The target is a bacterial DUF2914 domain-containing protein, and the sequence shown may be just one domain of it. Its binding site is made of β-strands and adjoining loops, with hydrophobic side chains lying among lysines and arginines.

Target sequence: MRHFIKFALLIVTLSLGNSAIAGSVARALFTVGVDNREPVIMITSISADSYDSISFFTELTDLNGHTVTHQWMFNDKVMFEKSFEVGGARWRVWTSKTLIPSWTGTWTVNVLDDDRTTLESKSFEYN

Starting minibinder, 64 residues: MRIRILRDAGIAVDDDDNLTFLNGLRPSETAVLLALVRNGFSPERASRVAEKAFGPERDKADQD

Backbone model:
């Protein structure tokens, strides 16, 4: 009986502690590439004449245990979603999109938490 | 199950957006997207097909 009570208290303490931390997106940016897990050059637009792909990089803080989604949008339509299990208190994730010239315009990536709440939203111009 | 064959582009696509390469061809992601859109796939579906086939190798996360 005493061993069960101690074990049950530990379980309850662990569950309550995990819900107290508010997570955030520390960095969110578009880049031409990611090298050694860091963005090379931050950009706000690319030319269809010069590039056919772009990466979206995020650094997540205190979202460990969450599922975070990069939702790529064009013309109010979801073009691509990728979800990641966040494995640590500082967690970097990046996705890339290959583009074609008929898709010029404003692209938006929404960073979604596991409840589909928008944590961050960033846009770039594909010209 | 239906399979849409784009033989000149060297690809086939099924109703679950799975891409198959034909005749030993390995077109680039850009070439696949152009072929799909040119053959009447919506931008959204062309994007889903390409991301399913090419996305797993380029999307990354920390591994600690």

Every structure and binding outcome here comes from computation rather than experiment.

At the start, the binder's first helix lies against target Asp52, Thr98, Ile100 and Trp103, while its second meets target Lys77, Met79, Phe80, Lys97 and Trp103. A loop near the binder's C-terminus follows the target strand from Trp91 to Ser96. Each candidate makes one or more replacements in the running best, which begins as this starting binder.

## Candidate 1: Val37Ala

With Val37Ala applied, predicted binding is enhanced. On the binder's first helix, valine rests against target Ile100, whereas the smaller alanine only grazes it. That reduced contact does not explain the gain. Ala37 is carried forward.

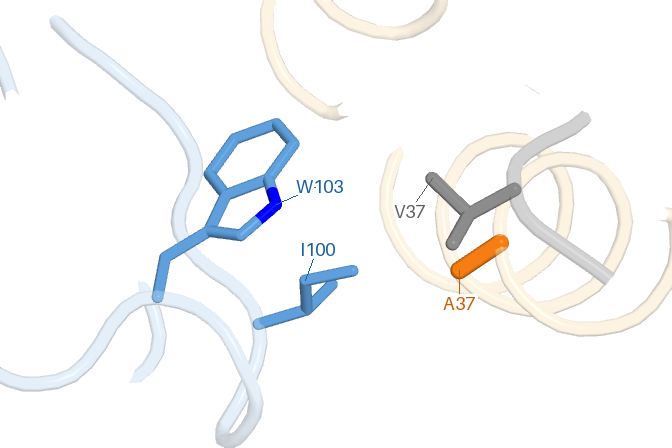
Val37Ala, with the old side chain in gray, the new one in orange, and target Ile100 and Trp103 in blue. In every panel, a dashed line is a polar contact in that particular model; the discussion ignores those that don't recur across predictions.

## Candidate 2: Leu33Val/Pro43Val/Lys60Tyr

Predicted affinity after Leu33Val/Pro43Val/Lys60Tyr stands far below that of the running best. Beforehand, binder Leu33 fits against target Thr98, Ile100 and Trp103, binder Pro43 against the same tryptophan, and binder Lys60 along target Trp94. The variant cannot be placed reliably. Disturbed hydrophobic packing is a plausible cause, but no single replacement can be blamed.

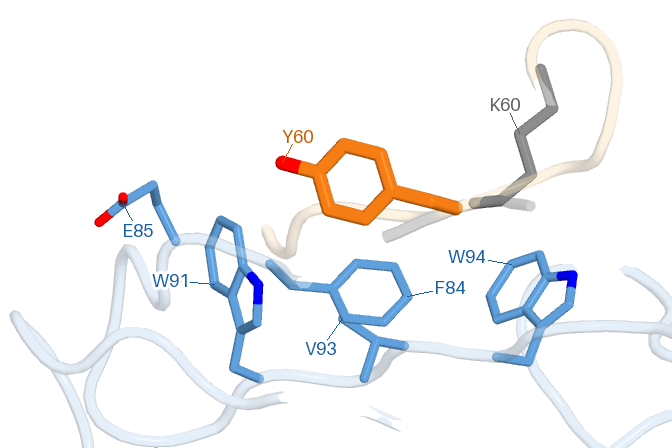
Lys60Tyr with target Phe84, Trp91, Val93 and Trp94.

## Candidate 3: Ser47Trp/Arg48Phe/Asp59Gln

The model's output for Ser47Trp/Arg48Phe/Asp59Gln is severely impaired binding. On the binder's second helix, Ser47 hydrogen-bonds to target Lys97 and the Met79 backbone, while binder Arg48 has no lasting target partner. Binder Asp59 bonds to the backbone of target Ser96. No dependable arrangement emerges afterwards, perhaps because tryptophan is too bulky for the serine's place.

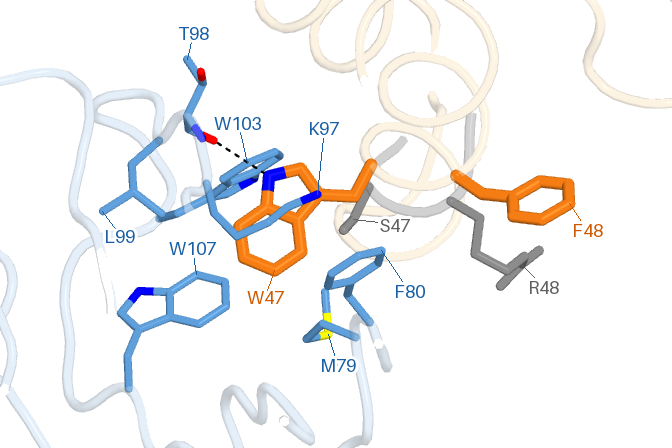
Ser47Trp/Arg48Phe with target Met79, Phe80, Lys97 and Trp103.

## Candidate 4: Phe21Trp/Ala37Val

With Phe21Trp/Ala37Val applied, binding is expected to stay about the same. Position 21, on a binder strand, makes no regular target contact with either ring, and valine at 37 regains its packing against target Ile100. Alanine's earlier advantage does not show in this pairing, but the running best is unchanged.

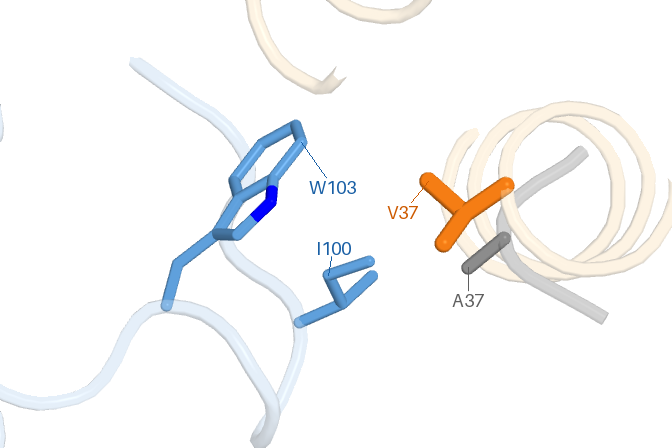
Ala37Val beside target Ile100 and Trp103.

## Candidate 5: Lys60Arg

Computed affinity after Lys60Arg is about level with that of the running best. Both long, positive side chains lie against target Trp94, and the loop keeps its backbone hydrogen bond to that residue, which may explain the tolerance. Binder Ala61 loses contact with target Phe84. Lys60 stays in the binder.

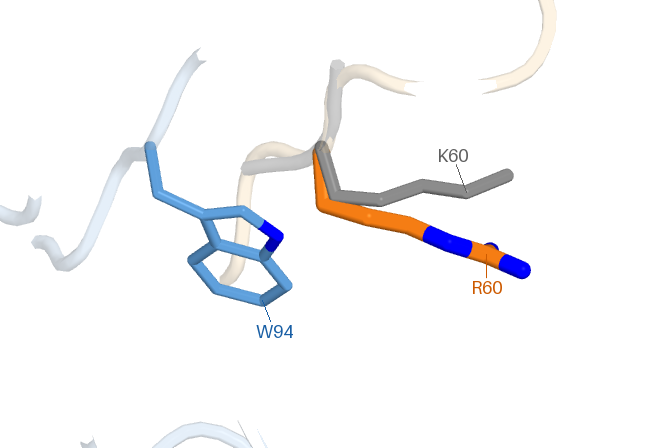
Lys60Arg beside target Trp94.

## Candidate 6: Lys60Trp

For Lys60Trp, the model returns essentially unaltered binding. Tryptophan still leans on target Trp94, but the backbone hydrogen bond disappears, as do loop contacts with target Lys82 and Trp91. Meanwhile, binder Pro43 reaches target Met79, and binder Asp64 forms a salt bridge with target Arg92. Gains and losses may cancel, and the replacement is not kept.

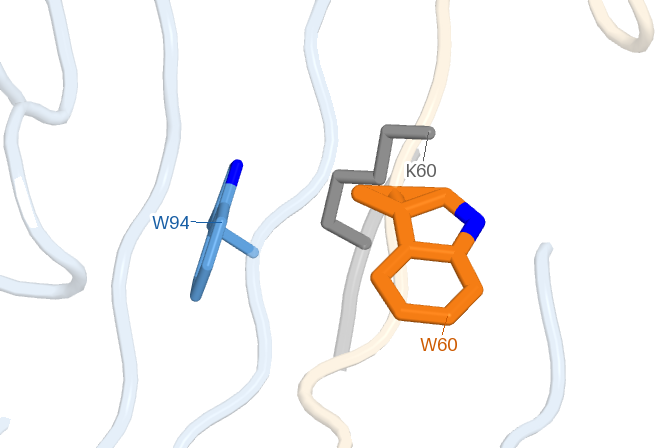
Lys60Trp beside target Trp94.

## Candidate 7: Leu33Asn/Lys60Leu/Asp62Phe

With Leu33Asn/Lys60Leu/Asp62Phe applied, predicted binding is sharply reduced, and the binder's position becomes uncertain. In the running best, Asp62 forms salt bridges with target Arg37 and Arg92, which phenylalanine cannot do. Asparagine at binder position 33 also brings a polar amide to a largely hydrophobic patch. Either could be costly, and the leucine's effect cannot be separated from theirs.

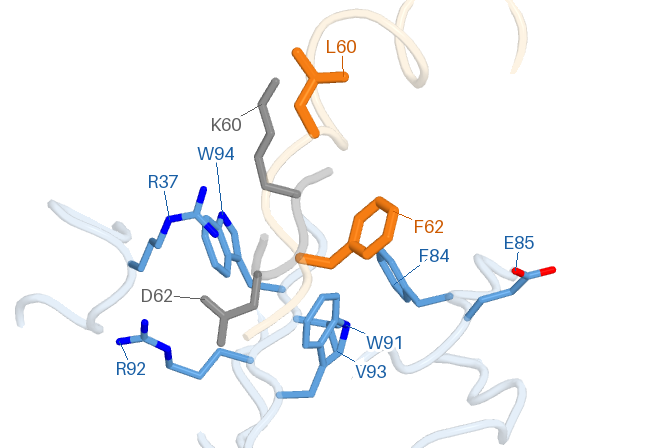
Asp62Phe and Lys60Leu overlaid on the earlier design's pose, with target Arg37, Trp91, Arg92 and Trp94.

## Candidate 8: Thr30Val/Leu34Glu

Modelled affinity after Thr30Val/Leu34Glu stands above that of the running best. On the first helix, position 30 trades a hydrogen bond to target Asp52 for simple packing, while glutamate at 34 keeps the contact with target Ile100, probably through its methylene groups. Binder Pro43 also gains contact with target Met79. The helices may sit more snugly, though neither replacement can be credited alone. Both are carried forward.

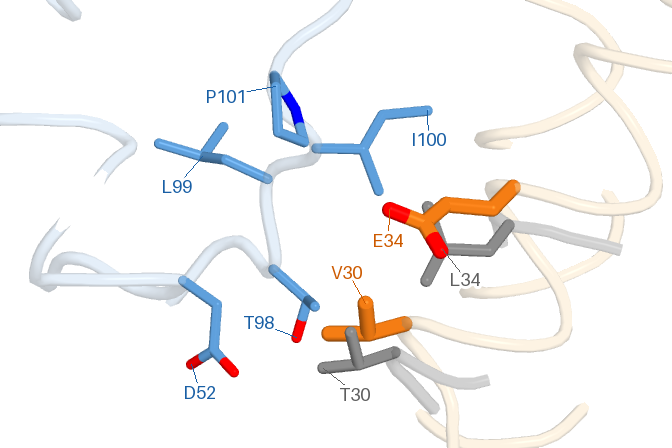
Thr30Val/Leu34Glu with target Asp52, Thr98, Ile100 and Pro101.

## Candidate 9: Ala37Val/Asn39His/Lys60Arg

Modelling Ala37Val/Asn39His/Lys60Arg gives little change in binding. Valine sits closer to target Ile100, first-helix position 39 remains without a regular partner, and arginine takes over lysine's contact with target Trp94. A salt bridge appears between binder Asp64 and target Arg92, with no evident net benefit. None of the replacements is kept.

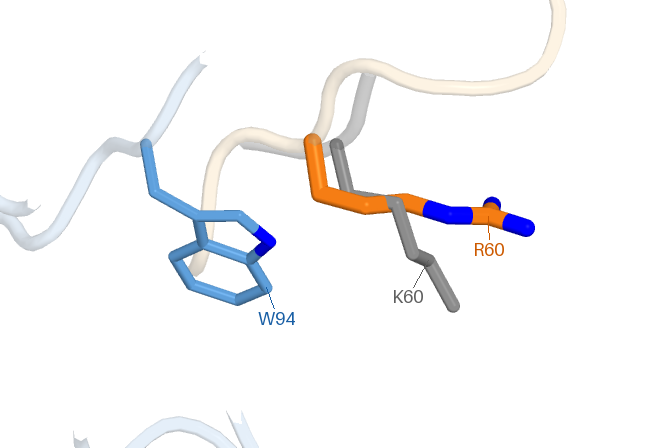
Lys60Arg with target Trp94.

## Candidate 10: Ala37Val/Phe54Tyr

With Ala37Val/Phe54Tyr applied, predicted binding is roughly maintained. Valine again fills out the contact with target Ile100. Position 54, on the second helix, does not consistently engage the target before or after, so the added hydroxyl seems to have little to do. The running best stands.

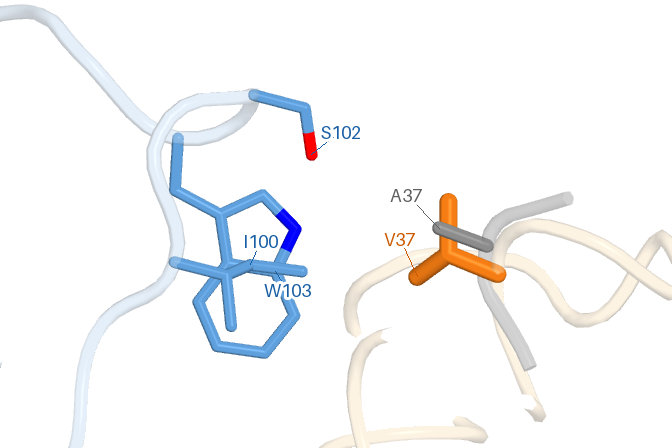
Ala37Val with target Ile100, Ser102 and Trp103.

## Candidate 11: Val30Glu/Asp62Gln

Expected affinity after Val30Glu/Asp62Gln falls far below that of the running best, and no trustworthy complex results. Charge offers possible reasons at both sites. Glutamate puts a negative charge where valine meets target Asp52, and glutamine removes the charge that pairs with target Arg37 and Arg92.

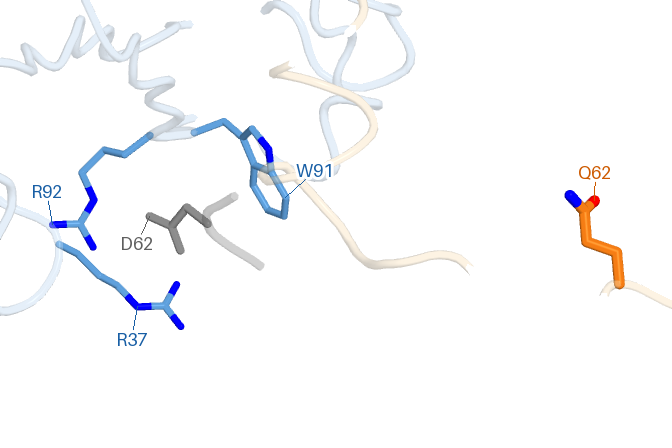
Asp62Gln overlaid on the earlier design's pose, with target Arg37, Trp91 and Arg92.

## Candidate 12: Glu34Leu/Phe54Tyr

The model's output for Glu34Leu/Phe54Tyr is greatly impaired binding. Binder Glu34 lies against target Ile100 beforehand, but the variant finds no reliable placement. The contacts do not explain this: leucine occupies position 34 in the starting binder, and Tyr54 is tolerated in candidate 10. A replacement's effect may depend on the surrounding sequence.

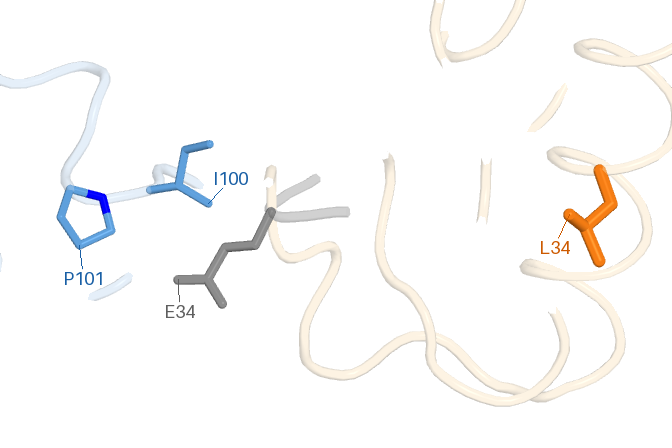
Glu34Leu overlaid on the earlier design's pose, with target Ile100 and Pro101.

## Candidate 13: Glu44Met/Asp59Thr

With Glu44Met/Asp59Thr applied, computed binding is much weaker. In the running best, second-helix Glu44 touches target Lys77, and loop Asp59 touches target Lys82 and Thr95 while bonding to the Ser96 backbone. The new geometry is too uncertain to read, but removing acids beside these lysines plausibly weakens electrostatic attraction.

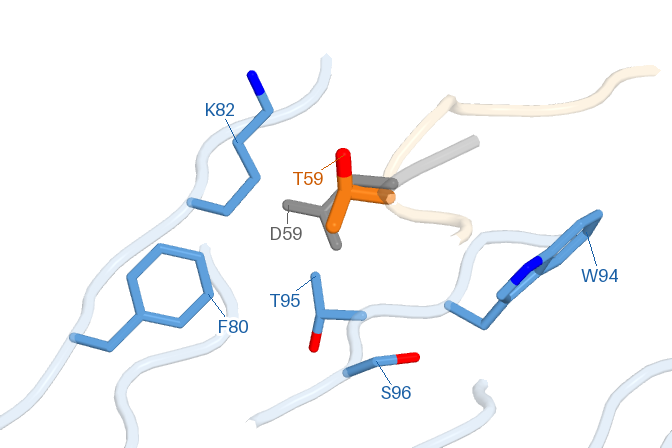
Asp59Thr with target Phe80, Lys82, Thr95 and Ser96.

## Candidate 14: Glu29Asn/Glu44Gln

Predicted affinity after Glu29Asn/Glu44Gln lies far beneath that of the running best. On the first helix, asparagine preserves the hydrogen bond and packing with target Thr98. Glutamine keeps contact with target Lys77 and adds Met79, although binder Asp59 loses its bond to target Ser96. With so much retained, the loss of negative charge near a basic surface is a possible cause.

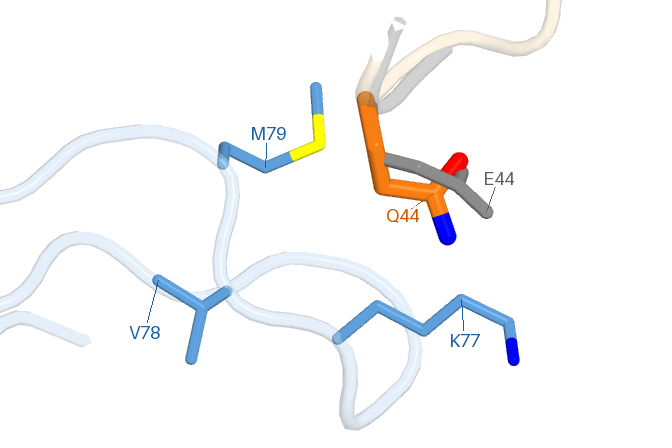
Glu44Gln with target Lys77, Val78 and Met79.

## Candidate 15: Pro43Met

For Pro43Met, the model reports impaired binding. Methionine keeps proline's contacts with target Met79 and Trp103 and extends to target Phe74. Binder Glu44 gains a salt bridge with target Lys77, while binder Glu51 stops packing against target Lys97. The added contacts do not pay off, perhaps because compact, rigid proline positions the second helix better.

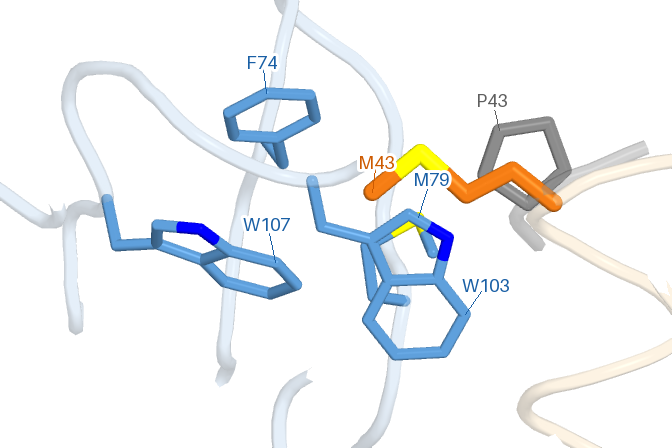
Pro43Met with target Phe74, Met79, Trp103 and Trp107.

## Candidate 16: Ala37Val/Phe54Tyr/Lys60Arg

With Ala37Val/Phe54Tyr/Lys60Arg applied, binding is predicted to hold about steady. Valine only brushes target Ile100 and Trp103, and tyrosine finds no lasting partner. Arginine lies against target Trp94 and restores the backbone hydrogen bond there, which the running best now lacks. These modest changes are not carried forward.

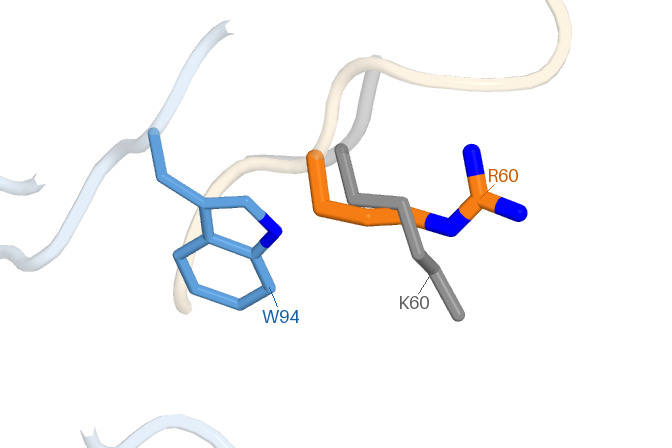
Lys60Arg next to target Trp94.

## Candidate 17: Ala37Val/Arg58Asp/Lys60Arg

Computed affinity after Ala37Val/Arg58Asp/Lys60Arg rises above that of the running best. Binder Arg58 bonds to the backbone of target Ser96, whereas aspartate there has no regular partner. Binder Arg60 now hydrogen-bonds to target Ser96, as well as packing on target Trp94 and pairing with its backbone. Valine skims target Ile100, Ser102 and Trp103. Binder Asp59 releases target Thr95 and Ser96, and binder Glu51 loses its packing on target Lys97.

Candidates 9 and 16 contain Ala37Val/Lys60Arg without a gain, which hints at a role for Arg58Asp but does not isolate it. A more negative loop may suit this basic site. All three replacements are kept.

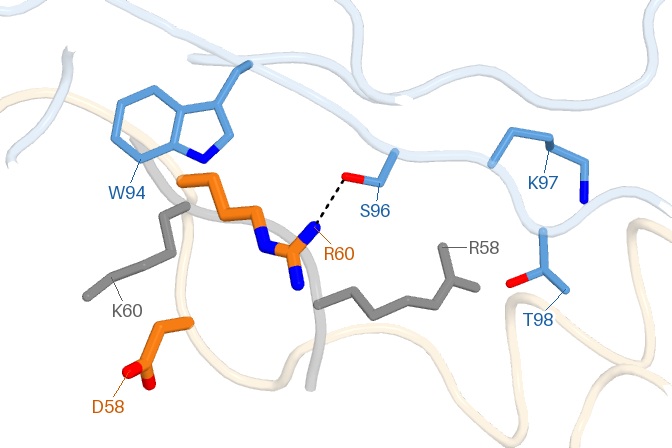
Lys60Arg and Arg58Asp with target Trp94, Ser96, Lys97 and Thr98.

## Candidate 18: Leu33Ile/Glu51Tyr

Modelling Leu33Ile/Glu51Tyr gives strongly impaired binding. Isoleucine keeps leucine's contacts with target Thr98, Ile100 and Trp103. On the second helix, tyrosine still meets target Phe80 but cannot make glutamate's salt bridge with target Lys97, and binder Glu44 loses contact with target Lys77. The missing charge pair is a likely contributor, though isoleucine's branching could also matter.

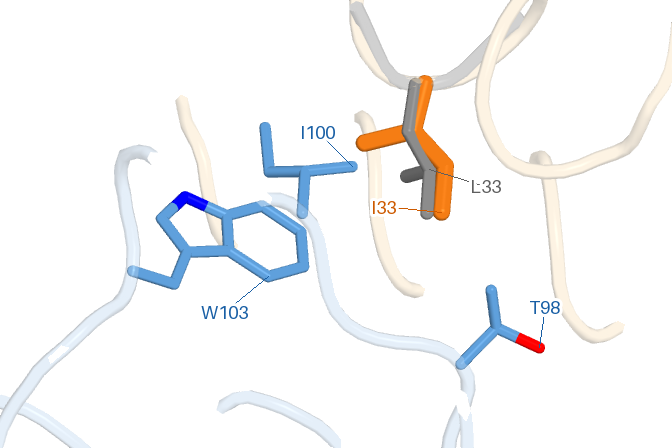
Leu33Ile with target Thr98, Ile100 and Trp103.

## The resulting design

Candidate 17 is the overall best, with a confidently modelled interface and predicted binding far better than at the start. It carries Thr30Val/Leu34Glu/Arg58Asp/Lys60Arg, with position 37 back to its original valine.

Final sequence: MRIRILRDAGIAVDDDDNLTFLNGLRPSEVAVLEALVRNGFSPERASRVAEKAFGPEDDRADQD

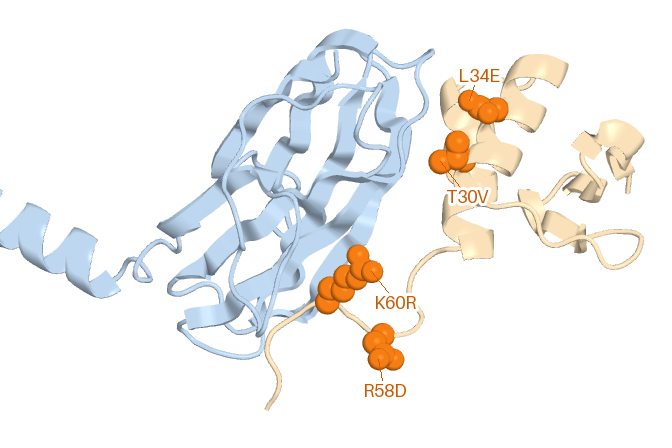
The final complex, with the target in pale blue, the binder in pale orange, and side chains that differ from the start as orange spheres.

## What this target wants

The predictions favor acidic side chains facing the target's basic ones. Binder Asp62 pairs with target Arg37 and Arg92, binder Asp59 with target Lys82, and binder Glu51 with target Lys97, while binder Glu44 lies against target Lys77. Every candidate that removes an acid fares far worse, although each changes more than one position.

On the helices, the favored binder has hydrophobic Leu33 and compact Pro43 against target Trp103, and small, polar Ser47 bonding to target Met79 and Lys97. It keeps Glu29 for a hydrogen bond to target Thr98, and its own Val30 and Glu34 as a pair. In the loop, position 60 accepts lysine, arginine or tryptophan against target Trp94, with the best prediction coming from arginine alongside binder Asp58. Binder position 37 accepts alanine or valine, depending on context.

The predictions argue against methionine at binder position 43 and, less directly, against bulk at 47, a polar residue at 33, an acid at 30, or stripping negative charge from the interface.